The target was the Regulator of ribonuclease activity B domain-containing protein from Planctomycetia.

Target sequence: MSHDFPNDENGNVLRSLIERGDLLTEPREINYHFIFPTRSQAVGFIEILTETQWRLELFWYDERQLWQVTVVQHMIPDHSAITDLENRLVDMAHPLDGTADGWGCFAVKP

Starting antibody Fv, numbered sequentially along each chain: VH: EVKLEESGGGLVQPGRSMKLSCVASGFTSSNYLANWVRQSPEKGLEWIAQILTEPNNYETYYSDSVKGRFTISRDDSKSSVYLQMKNLRSEDMGIYYCTWESSSTSNWGQGTSVTVSS VL: DVVMTQTPLSLPVSLGDQASISCRSSQSSLLSRNITNVHWYLQKPGQSPKLLIHRASNLASGVPDRFSGSGSGTDFTLKISRVEAEDLGVYFCSQTLDYPYTFGGGTKLELK

Folding the sequences together gives this model.
Amino acid sequence: MSHDFPNDENGNVLRSLIERGDLLTEPREINYHFIFPTRSQAVGFIEILTETQWRLELFWYDERQLWQVTVVQHMIPDHSAITDLENRLVDMAHPLDGTADGWGCFAVKP
Amino acid sequence: EVKLEESGGGLVQPGRSMKLSCVASGFTSSNYLANWVRQSPEKGLEWIAQILTEPNNYETYYSDSVKGRFTISRDDSKSSVYLQMKNLRSEDMGIYYCTWESSSTSNWGQGTSVTVSS
Amino acid sequence: DVVMTQTPLSLPVSLGDQASISCRSSQSSLLSRNITNVHWYLQKPGQSPKLLIHRASNLASGVPDRFSGSGSGTDFTLKISRVEAEDLGVYFCSQTLDYPYTFGGGTKLELK
């Protein structure tokens, strides 16, 4: 029941965590990555998120020649919660020419 | 092997000018943000200026202490970054490092000494 | 400007000791208050600073795993599980989120 995720990219990541022994019951840090052509666009995204008190990273990704903002959330990895947050973040990034670059976390074994 | 060689430091009188250079090798320096950082006994480590990469239109940023007096520039064909310092003051004395940064790296040269004395 | 405050200023140790160095950032009103763009450097005598830890907890290439970093909000910590002679020197934290970039005042790790 709790392991019957949609057949999408997020569902595939969650199934992979289960295969590694994760029961998906423990919160952990989940990193949501967003990439931007310029620093000012990436800073604009951070400024939208300032009121959330969320933990954010900003760095120049030399291999891709893009700015990356990582949004860090301490949460239980639930498909709908991840997908809804990812979609909200995409909507905020899009006017700044930002795009989602995936999300990830470590597997947690109880 | 990563190598960074700063040059152009020395003794200079107050109010005069000096240009520092830094040559990088052993990595694709044109992909990296470049900075100048100085170190003095009085102020410790102090970031001075940054120049971004070509995709960022080589935008520049300066600390307030040097804005209007110092100019950072780069020449990617020579793997080099420069610091043109004008109207030098005694508080500008120190060891000047070039740095090259990305998400997981911060490469520092060995530094070049700047002494401002009458 | 974001002020980076390090404690202690001097940390005398014996080889093999665990060491812990603290860095506290002032808050920035322009960007996020909960940042991880905090980095740690070691400067050995007569050398330039070398990156040990980037973005709070990520070891730089070639840095031994006896080093670790952690932090949240404005409080950041570097730990050395077992101090070796090559670890002696001055440790600096820095932040690279707000301009100007800023550094802590340093913590000297030295033998008792």
């Amino acid at each position: 029941m709790s392991h019957d995720f949609p057949n999408d990219e997020n569902g595939n990541v969650l199934r992979s965590l289960i295969e590694r022994g994760d029961l998906l019951t423990e919160p952990r840090e989940i990193n949501y990555h967003f990439i931007f052509p310029t620093r000012s666009q990436a800073v604009g995204f951070i400024e939208i998120l300032t009121e959330t008190q969320w933990r954010l990273e900003l760095f120049w990704y030399d291999e891709r020649q893009l700015w990356q903002v990582t949004v860090v959330q301490h949460m239980i990895p639930d498909h709908s919660a991840i997908t809804d947050l990812e979609n909200r973040l995409v909507d905020m990034a899009h006017p700044l020419d930002g795009t989602a670059d995936g999300w990830g976390c470590f597997a947690v074994k109880p | 092997e990563v190598k960074l060689e700063e040059s152009g430091g020395g003794l200079v009188q107050p109010g005069r000018s000096m240009k520092l250079s830094c040559v990088a090798s052993g990595f694709t320096s044109s992909n990296y943000l470049a900075n100048w950082v100085r170190q003095s006994p009085e102020k410790g480590l102090e970031w001075i200026a940054q120049i971004l990469t070509e995709p960022n239109n080589y935008e520049t940023y300066y600390s307030d202490s040097v804005k209007g007096r110092f100019t950072i520039s780069r020449d990617d064909s020579k793997s080099s970054v420069y610091l043109q310092m004008k109207n030098l003051r005694s508080e500008d004395m120190g060891i000047y490092y070039c740095t090259w940064e990305s998400s997981s790296t911060s490469n520092w040269g060995q530094g070049t000494s700047v002494t401002v004395s009458s | 400007d974001v002020v980076m405050t390090q404690t202690p200023l001097s940390l005398p140790v014996s080889l093999g000791d665990q060491a812990s160095i603290s860095c506290r950032s002032s808050q920035s009103s322009l960007l996020s208050r909960n940042i991880t763009n905090v980095h740690w450097y070691l400067q050995k005598p007569g050398q330039s600073p070398k990156l040990l830890i980037h973005r709070a907890s990520n070891l730089a290439s070639g840095v031994p795993d006896r080093f670790s970093g952690s932090g949240s909000g404005t409080d950041f910590t570097l730990k050395i599980s077992r101090v070796e002679a090559e670890d002696l020197g001055v440790y600096f934290c820095s932040q690279t989120l707000d301009y100007p970039y800023t550094f802590g005042g340093g913590t000297k790790l030295e033998l008792k």

All structures and binding outcomes described here were computed, not measured.

## Step 1: VL Asn58Lys

VL Asn58, in CDR-L2, had no consistent contact with the target. Changing it to lysine yielded a much looser predicted binder, and the starting design remained the baseline. The variant could not be placed reliably on the target, so no contact explained the loss.

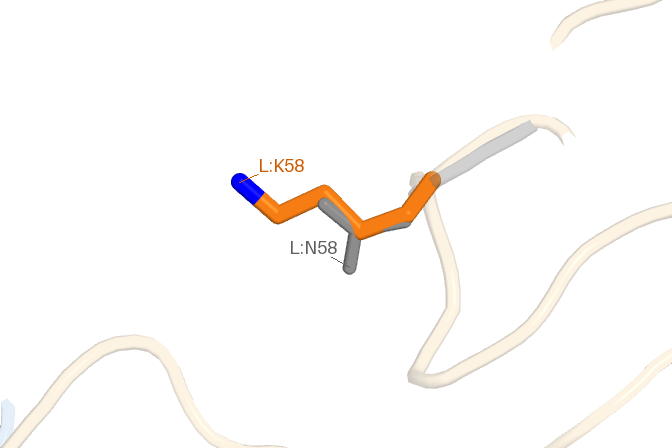
VL Asn58Lys is overlaid on the earlier pose, old side chain gray and new orange, with no target residue (blue in other close-ups) near enough to draw. Throughout, dashed lines are the polar contacts of just the one model drawn; a bond that most other predictions lack is treated as absent in the text.

## Step 2: VL Arg33His

Histidine replaced VL Arg33, a CDR-L1 residue that only grazed the target's Thr50 and Gln53. Modelled binding moved neither clearly up nor down, and the baseline stayed. The histidine packed against and hydrogen-bonded to target Gln53, while VL Leu31 reached target Leu56, but these additions brought no evident benefit.

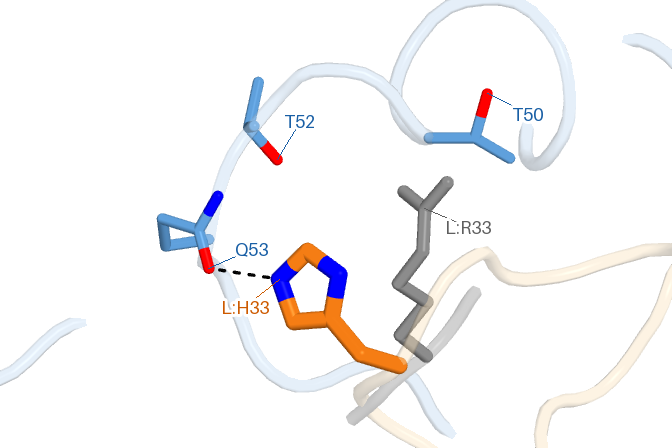
VL Arg33His is shown with target Thr50, Thr52 and Gln53.

## Step 3: VL Ser32Ala and VL Arg55Ile

VL Ser32 in CDR-L1 had no regular partner, whereas VL Arg55 in CDR-L2 lay against target Glu57 and Phe59, forming a salt bridge with the glutamate. The double variant's predicted binding was weaker than the baseline's, and it was dropped. Its pose was uncertain. Isoleucine cannot form a salt bridge, which was a plausible cause, though neither edit was tested alone.

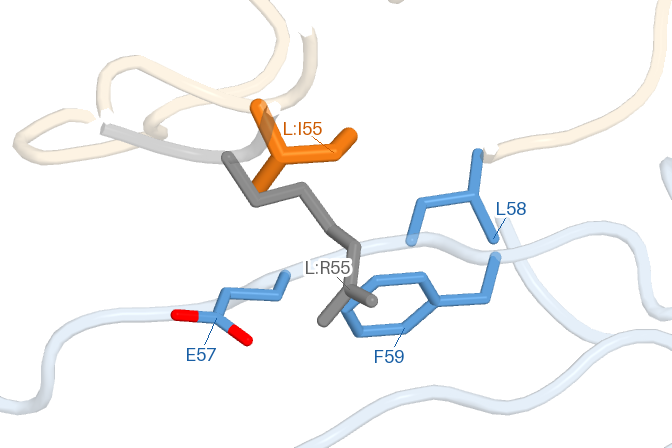
VL Arg55Ile is shown with target Glu57, Leu58 and Phe59.

## Step 4: VH Ser102His and VL Arg33Pro

VH Ser102 in CDR-H3 hydrogen-bonded to target Asp62, while VL Arg33 brushed target Thr50 and Gln53. The variant with histidine and proline showed far poorer predicted binding and was discarded. No dependable pose emerged. Histidine may have been too bulky for the serine's place, or proline may have distorted CDR-L1.

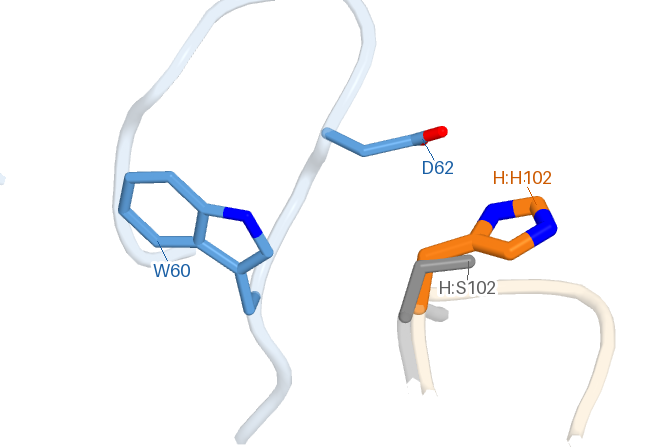
VH Ser102His is shown with target Trp60 and Asp62.

## Step 5: VH Asn56Asp

VH Asn56 in CDR-H2 rested against target Trp67 and hydrogen-bonded to it. Judged against the baseline, aspartate conferred improved predicted binding, and the edit was carried forward.

The aspartate kept the hydrogen bond, added one to the backbone of target Arg39 and packed against target Thr38. Next door, VH Pro55 settled onto target Trp60. Aspartate is about the size of asparagine, but both its side-chain oxygens accept hydrogen bonds, which probably suited a site offering a backbone NH and an indole NH.

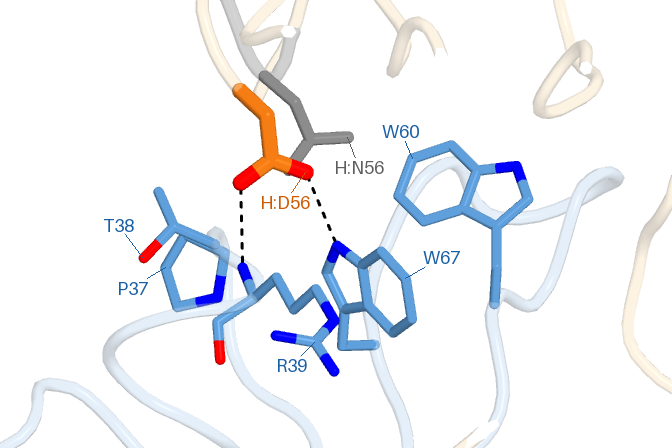
VH Asn56Asp is shown with target Pro37, Thr38, Arg39, Trp60 and Trp67.

## Step 6: VH Asp56Asn and VL Arg55Gly

VH Asp56, which touched target Thr38, Arg39 and Trp67, reverted to asparagine. Glycine replaced VL Arg55, the partner of target Glu57 and Phe59. Against the baseline, the prediction was much weaker, and neither edit was kept.

The asparagine held only the bond to target Trp67, and glycine scarcely reached target Glu57. VH Leu52 and VL Asn34 also lost contacts, although VL Arg33 gained a bond to the backbone of target Glu47. The reversion undid the previous gain, and losing the salt bridge probably added to the cost.

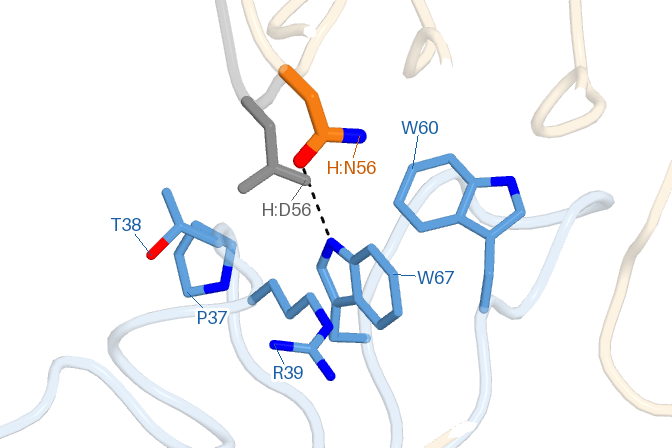
VH Asp56Asn is shown with target Pro37, Thr38, Arg39, Trp60 and Trp67.

## Step 7: VL Ile35Val

VL Ile35 in CDR-L1 leaned on target Leu56. Trimming it to valine yielded a tighter predicted binder, which became the baseline. Valine touched both Leu56 and Glu57 of the target, while VL Asn34 lost its bond to the backbone of target Gln53. The smaller side chain may have seated the loop more comfortably against this target strand.

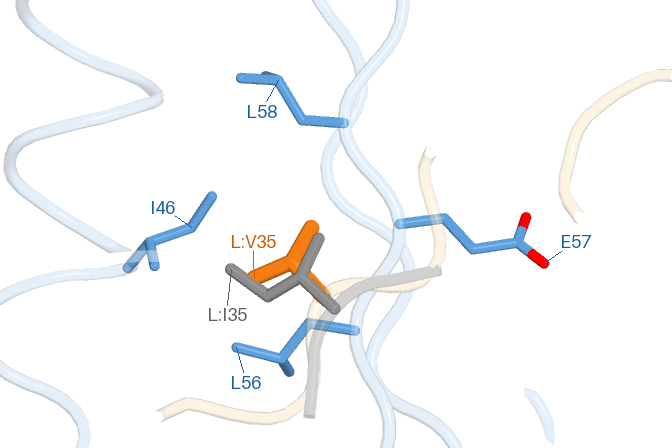
VL Ile35Val is shown with target Ile46, Leu56, Glu57 and Leu58.

## Step 8: VH Pro55Leu

Leucine replaced VH Pro55, which sat against target Trp60. Modelled binding fell sharply, and the proline stayed. With no trustworthy pose, the cause was unclear, but proline's rigid ring may have held CDR-H2 in shape for neighbouring VH Asp56.

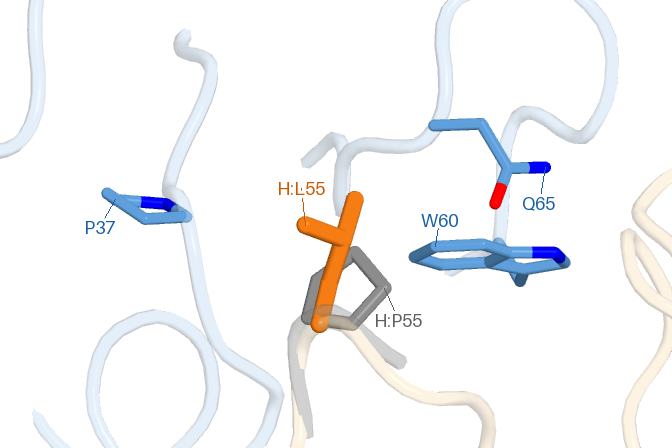
VH Pro55Leu is shown with target Pro37, Trp60 and Gln65.

## Step 9: VL Thr36Asn and VL Asn58Lys

VL Thr36 in CDR-L1 packed against target Arg55 and hydrogen-bonded to it and to the backbone of target Leu56. VL Asn58 still had no lasting contact. This variant's predicted binding was on par with the baseline's, and it was not adopted.

VL Asn36 kept the packing and the backbone pairing but lost threonine's side-chain bonds. VL Lys58 formed a salt bridge with target Glu57, yet also approached the positive target Arg55. Gains and losses may have cancelled. The lysine's much poorer showing in step 1 suggested that its effect depended on the surrounding sequence.

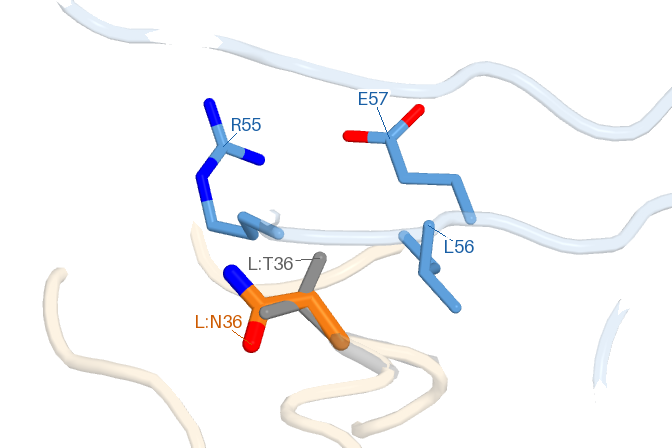
VL Thr36Asn is shown with target Arg55, Leu56 and Glu57.

## Step 10: VL Asp98Val and VL Tyr101Phe

Neither VL Asp98 nor VL Tyr101, both in CDR-L3, touched the target consistently. The variant with valine and phenylalanine showed better predicted binding, and both edits joined the baseline.

Valine still had no stable contact, and phenylalanine only skimmed target Arg39. Elsewhere, VH Asp56 gained packing against target Trp67, VL Arg33 bonded to the backbone of target Leu49, and VL Tyr99 lost its hydrogen bond to target Arg39. These shifts did not clearly explain the gain, and neither edit could be credited alone.

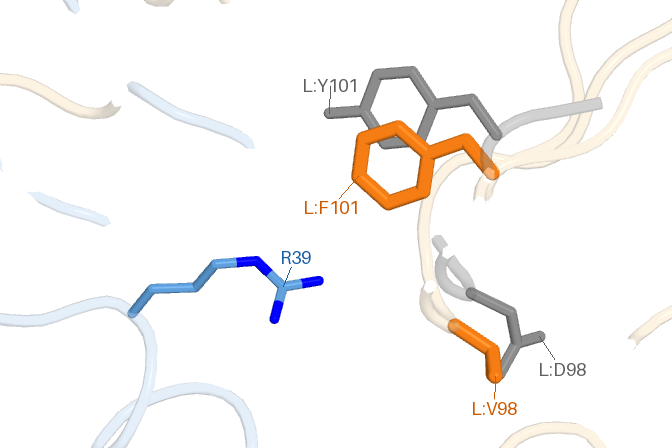
VL Tyr101Phe and VL Asp98Val are shown with target Arg39.

## Step 11: VH Ser103Pro

VH Ser103 in CDR-H3 lay against target Phe59 and paired backbone to backbone with target Trp60. Proline conferred diminished predicted binding and was rejected. It touched both aromatic residues, but the backbone bond vanished, as did the VH Ser102 bond and VH Asn31 packing with target Asp62. Proline lacks a backbone NH and restricts the chain, which likely spoiled the pairing.

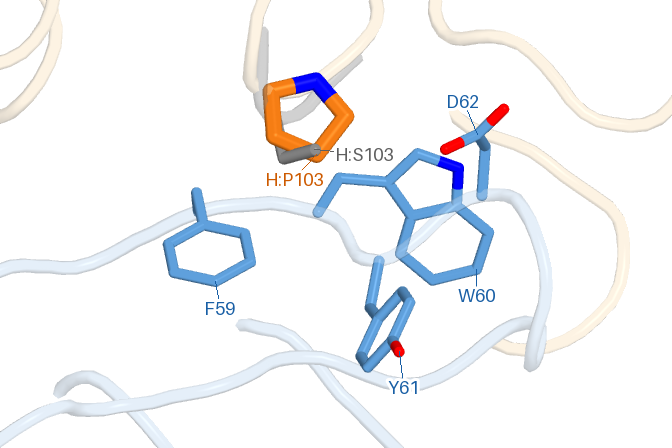
VH Ser103Pro is shown with target Phe59, Trp60, Tyr61 and Asp62.

## Step 12: VH Pro55Leu

VH Pro55, still resting on target Trp60, was changed to leucine in the updated baseline. The predicted result was far weaker binding, and the edit was set aside. This time leucine could be seen contacting target Trp60 and Gln65, while VH Asn31 slipped off target Asp62. Since leucine still packed there, loop shape again seemed the likelier contribution of proline.

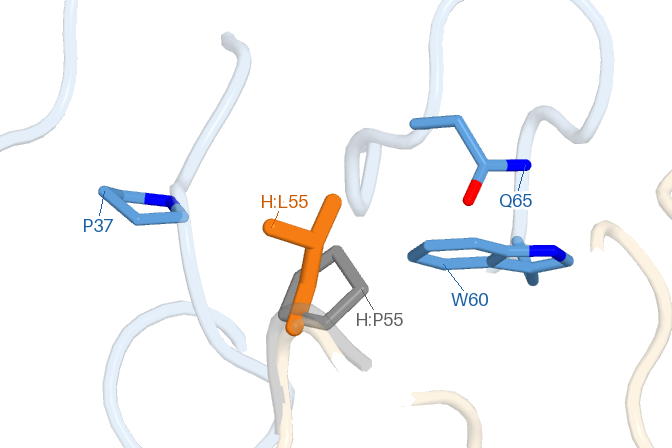
VH Pro55Leu is shown beside target Pro37, Trp60 and Gln65.

## Step 13: VH Asp56Thr

VH Asp56 packed against target Thr38 and Trp67, hydrogen-bonding to that tryptophan and to the backbone of target Arg39. Threonine yielded a far looser predicted binder and was not retained. The antibody took a different pose, with threonine against target Leu56 and Glu57. A neutral, branched side chain probably could not reproduce the carboxylate's anchoring bonds.

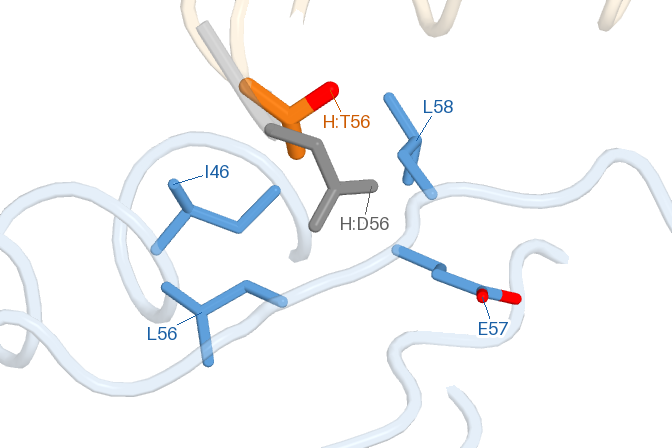
VH Asp56Thr is shown with target Ile46, Leu56, Glu57 and Leu58, the old binder overlaid on the new pose.

## Step 14: VH Leu52Lys and VL Arg33Ser

VH Leu52 in CDR-H2 nestled against target Arg39 and Trp67, and VL Arg33 bonded to the backbone of target Leu49. With lysine and serine in their places, modelled binding dropped steeply, so the baseline stood. The pose was unresolved. A lysine beside target Arg39 may have been repelled, but the serine could also have contributed.

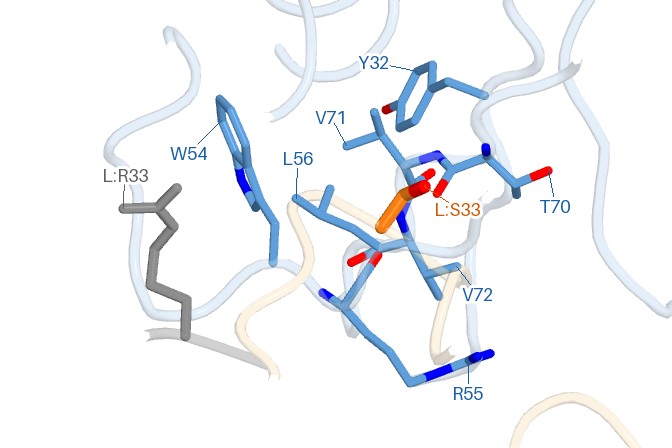
VL Arg33Ser is overlaid on the earlier pose, with target Tyr32, Trp54, Arg55, Leu56, Thr70, Val71 and Val72.

## Step 15: VH Asn31Val and VL Thr36Pro

VH Asn31 in CDR-H1 hydrogen-bonded to target Trp60 and Gln65 and touched target Asp62. VL Thr36 bonded to target Arg55 and Leu56. The double variant's predicted binding was weaker than the baseline's, and it was dropped.

Valine lost the bonds to target Gln65, and proline kept only packing against target Arg55. VH Tyr32 and VH Ser102 lost contacts with target Asp62, and VL Asn37 stopped packing against target Leu58. Missing hydrogen bonds on either chain could have been responsible.

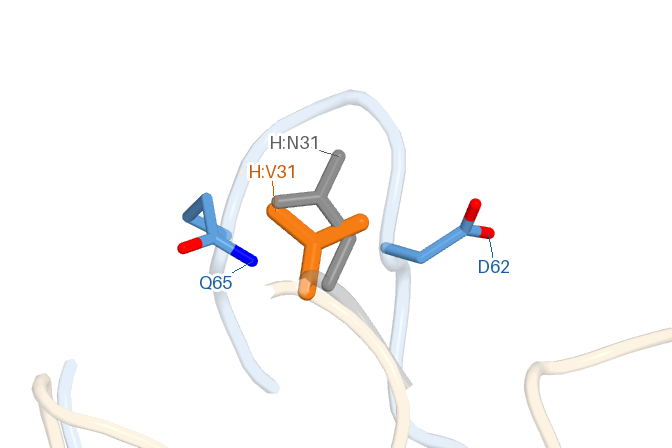
VH Asn31Val is shown with target Asp62 and Gln65.

## The final design

The best design was the baseline from step 10, carrying VH Asn56Asp, VL Ile35Val, VL Asp98Val and VL Tyr101Phe. It was predicted to bind far better than the starting antibody, with a confidently modelled interface.

Final sequence: VH: EVKLEESGGGLVQPGRSMKLSCVASGFTSSNYLANWVRQSPEKGLEWIAQILTEPDNYETYYSDSVKGRFTISRDDSKSSVYLQMKNLRSEDMGIYYCTWESSSTSNWGQGTSVTVSS VL: DVVMTQTPLSLPVSLGDQASISCRSSQSSLLSRNVTNVHWYLQKPGQSPKLLIHRASNLASGVPDRFSGSGSGTDFTLKISRVEAEDLGVYFCSQTLVYPFTFGGGTKLELK

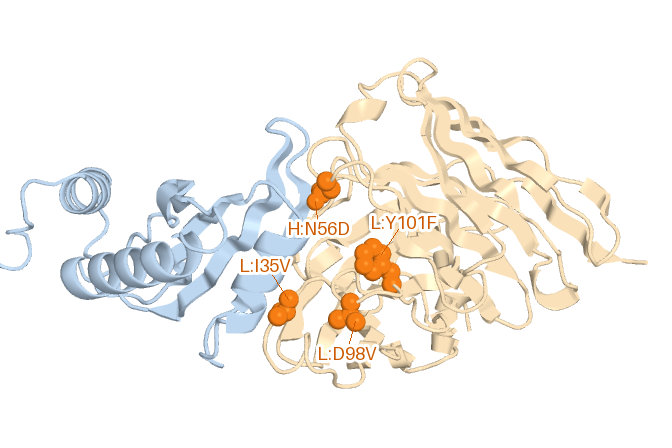
The final complex is shown with the target pale blue, the binder pale orange and the changed side chains as orange spheres.

## What this target wants

The predictions favored a binder that hydrogen-bonded along the backbone of the target strand from Arg55 to Trp60. VL Asn34, VL Thr36, VL Asn37 and VH Ser103 did that work, and valine suited VL 35 better than the larger isoleucine. Alongside them, the favored design had positive VL Arg55 facing target Glu57, small polar VH Ser102 at target Asp62, and the amide of VH Asn31 at target Gln65.

Around target Arg39, Trp60 and Trp67, the predictions favored aspartate at VH 56 over asparagine or threonine, and proline at VH 55 over leucine, with nonpolar packing from VH Leu33 and VH Leu52. They also preferred the less polar VL Val98 and VL Phe101 as a pair.

The changes to avoid were proline where the backbone paired with the target, loss of the VL Arg55 salt bridge, bulk at VH 102 and positive charge at VH 52. Of these, only proline at VH 103 was tested alone, so the other warnings were more tentative.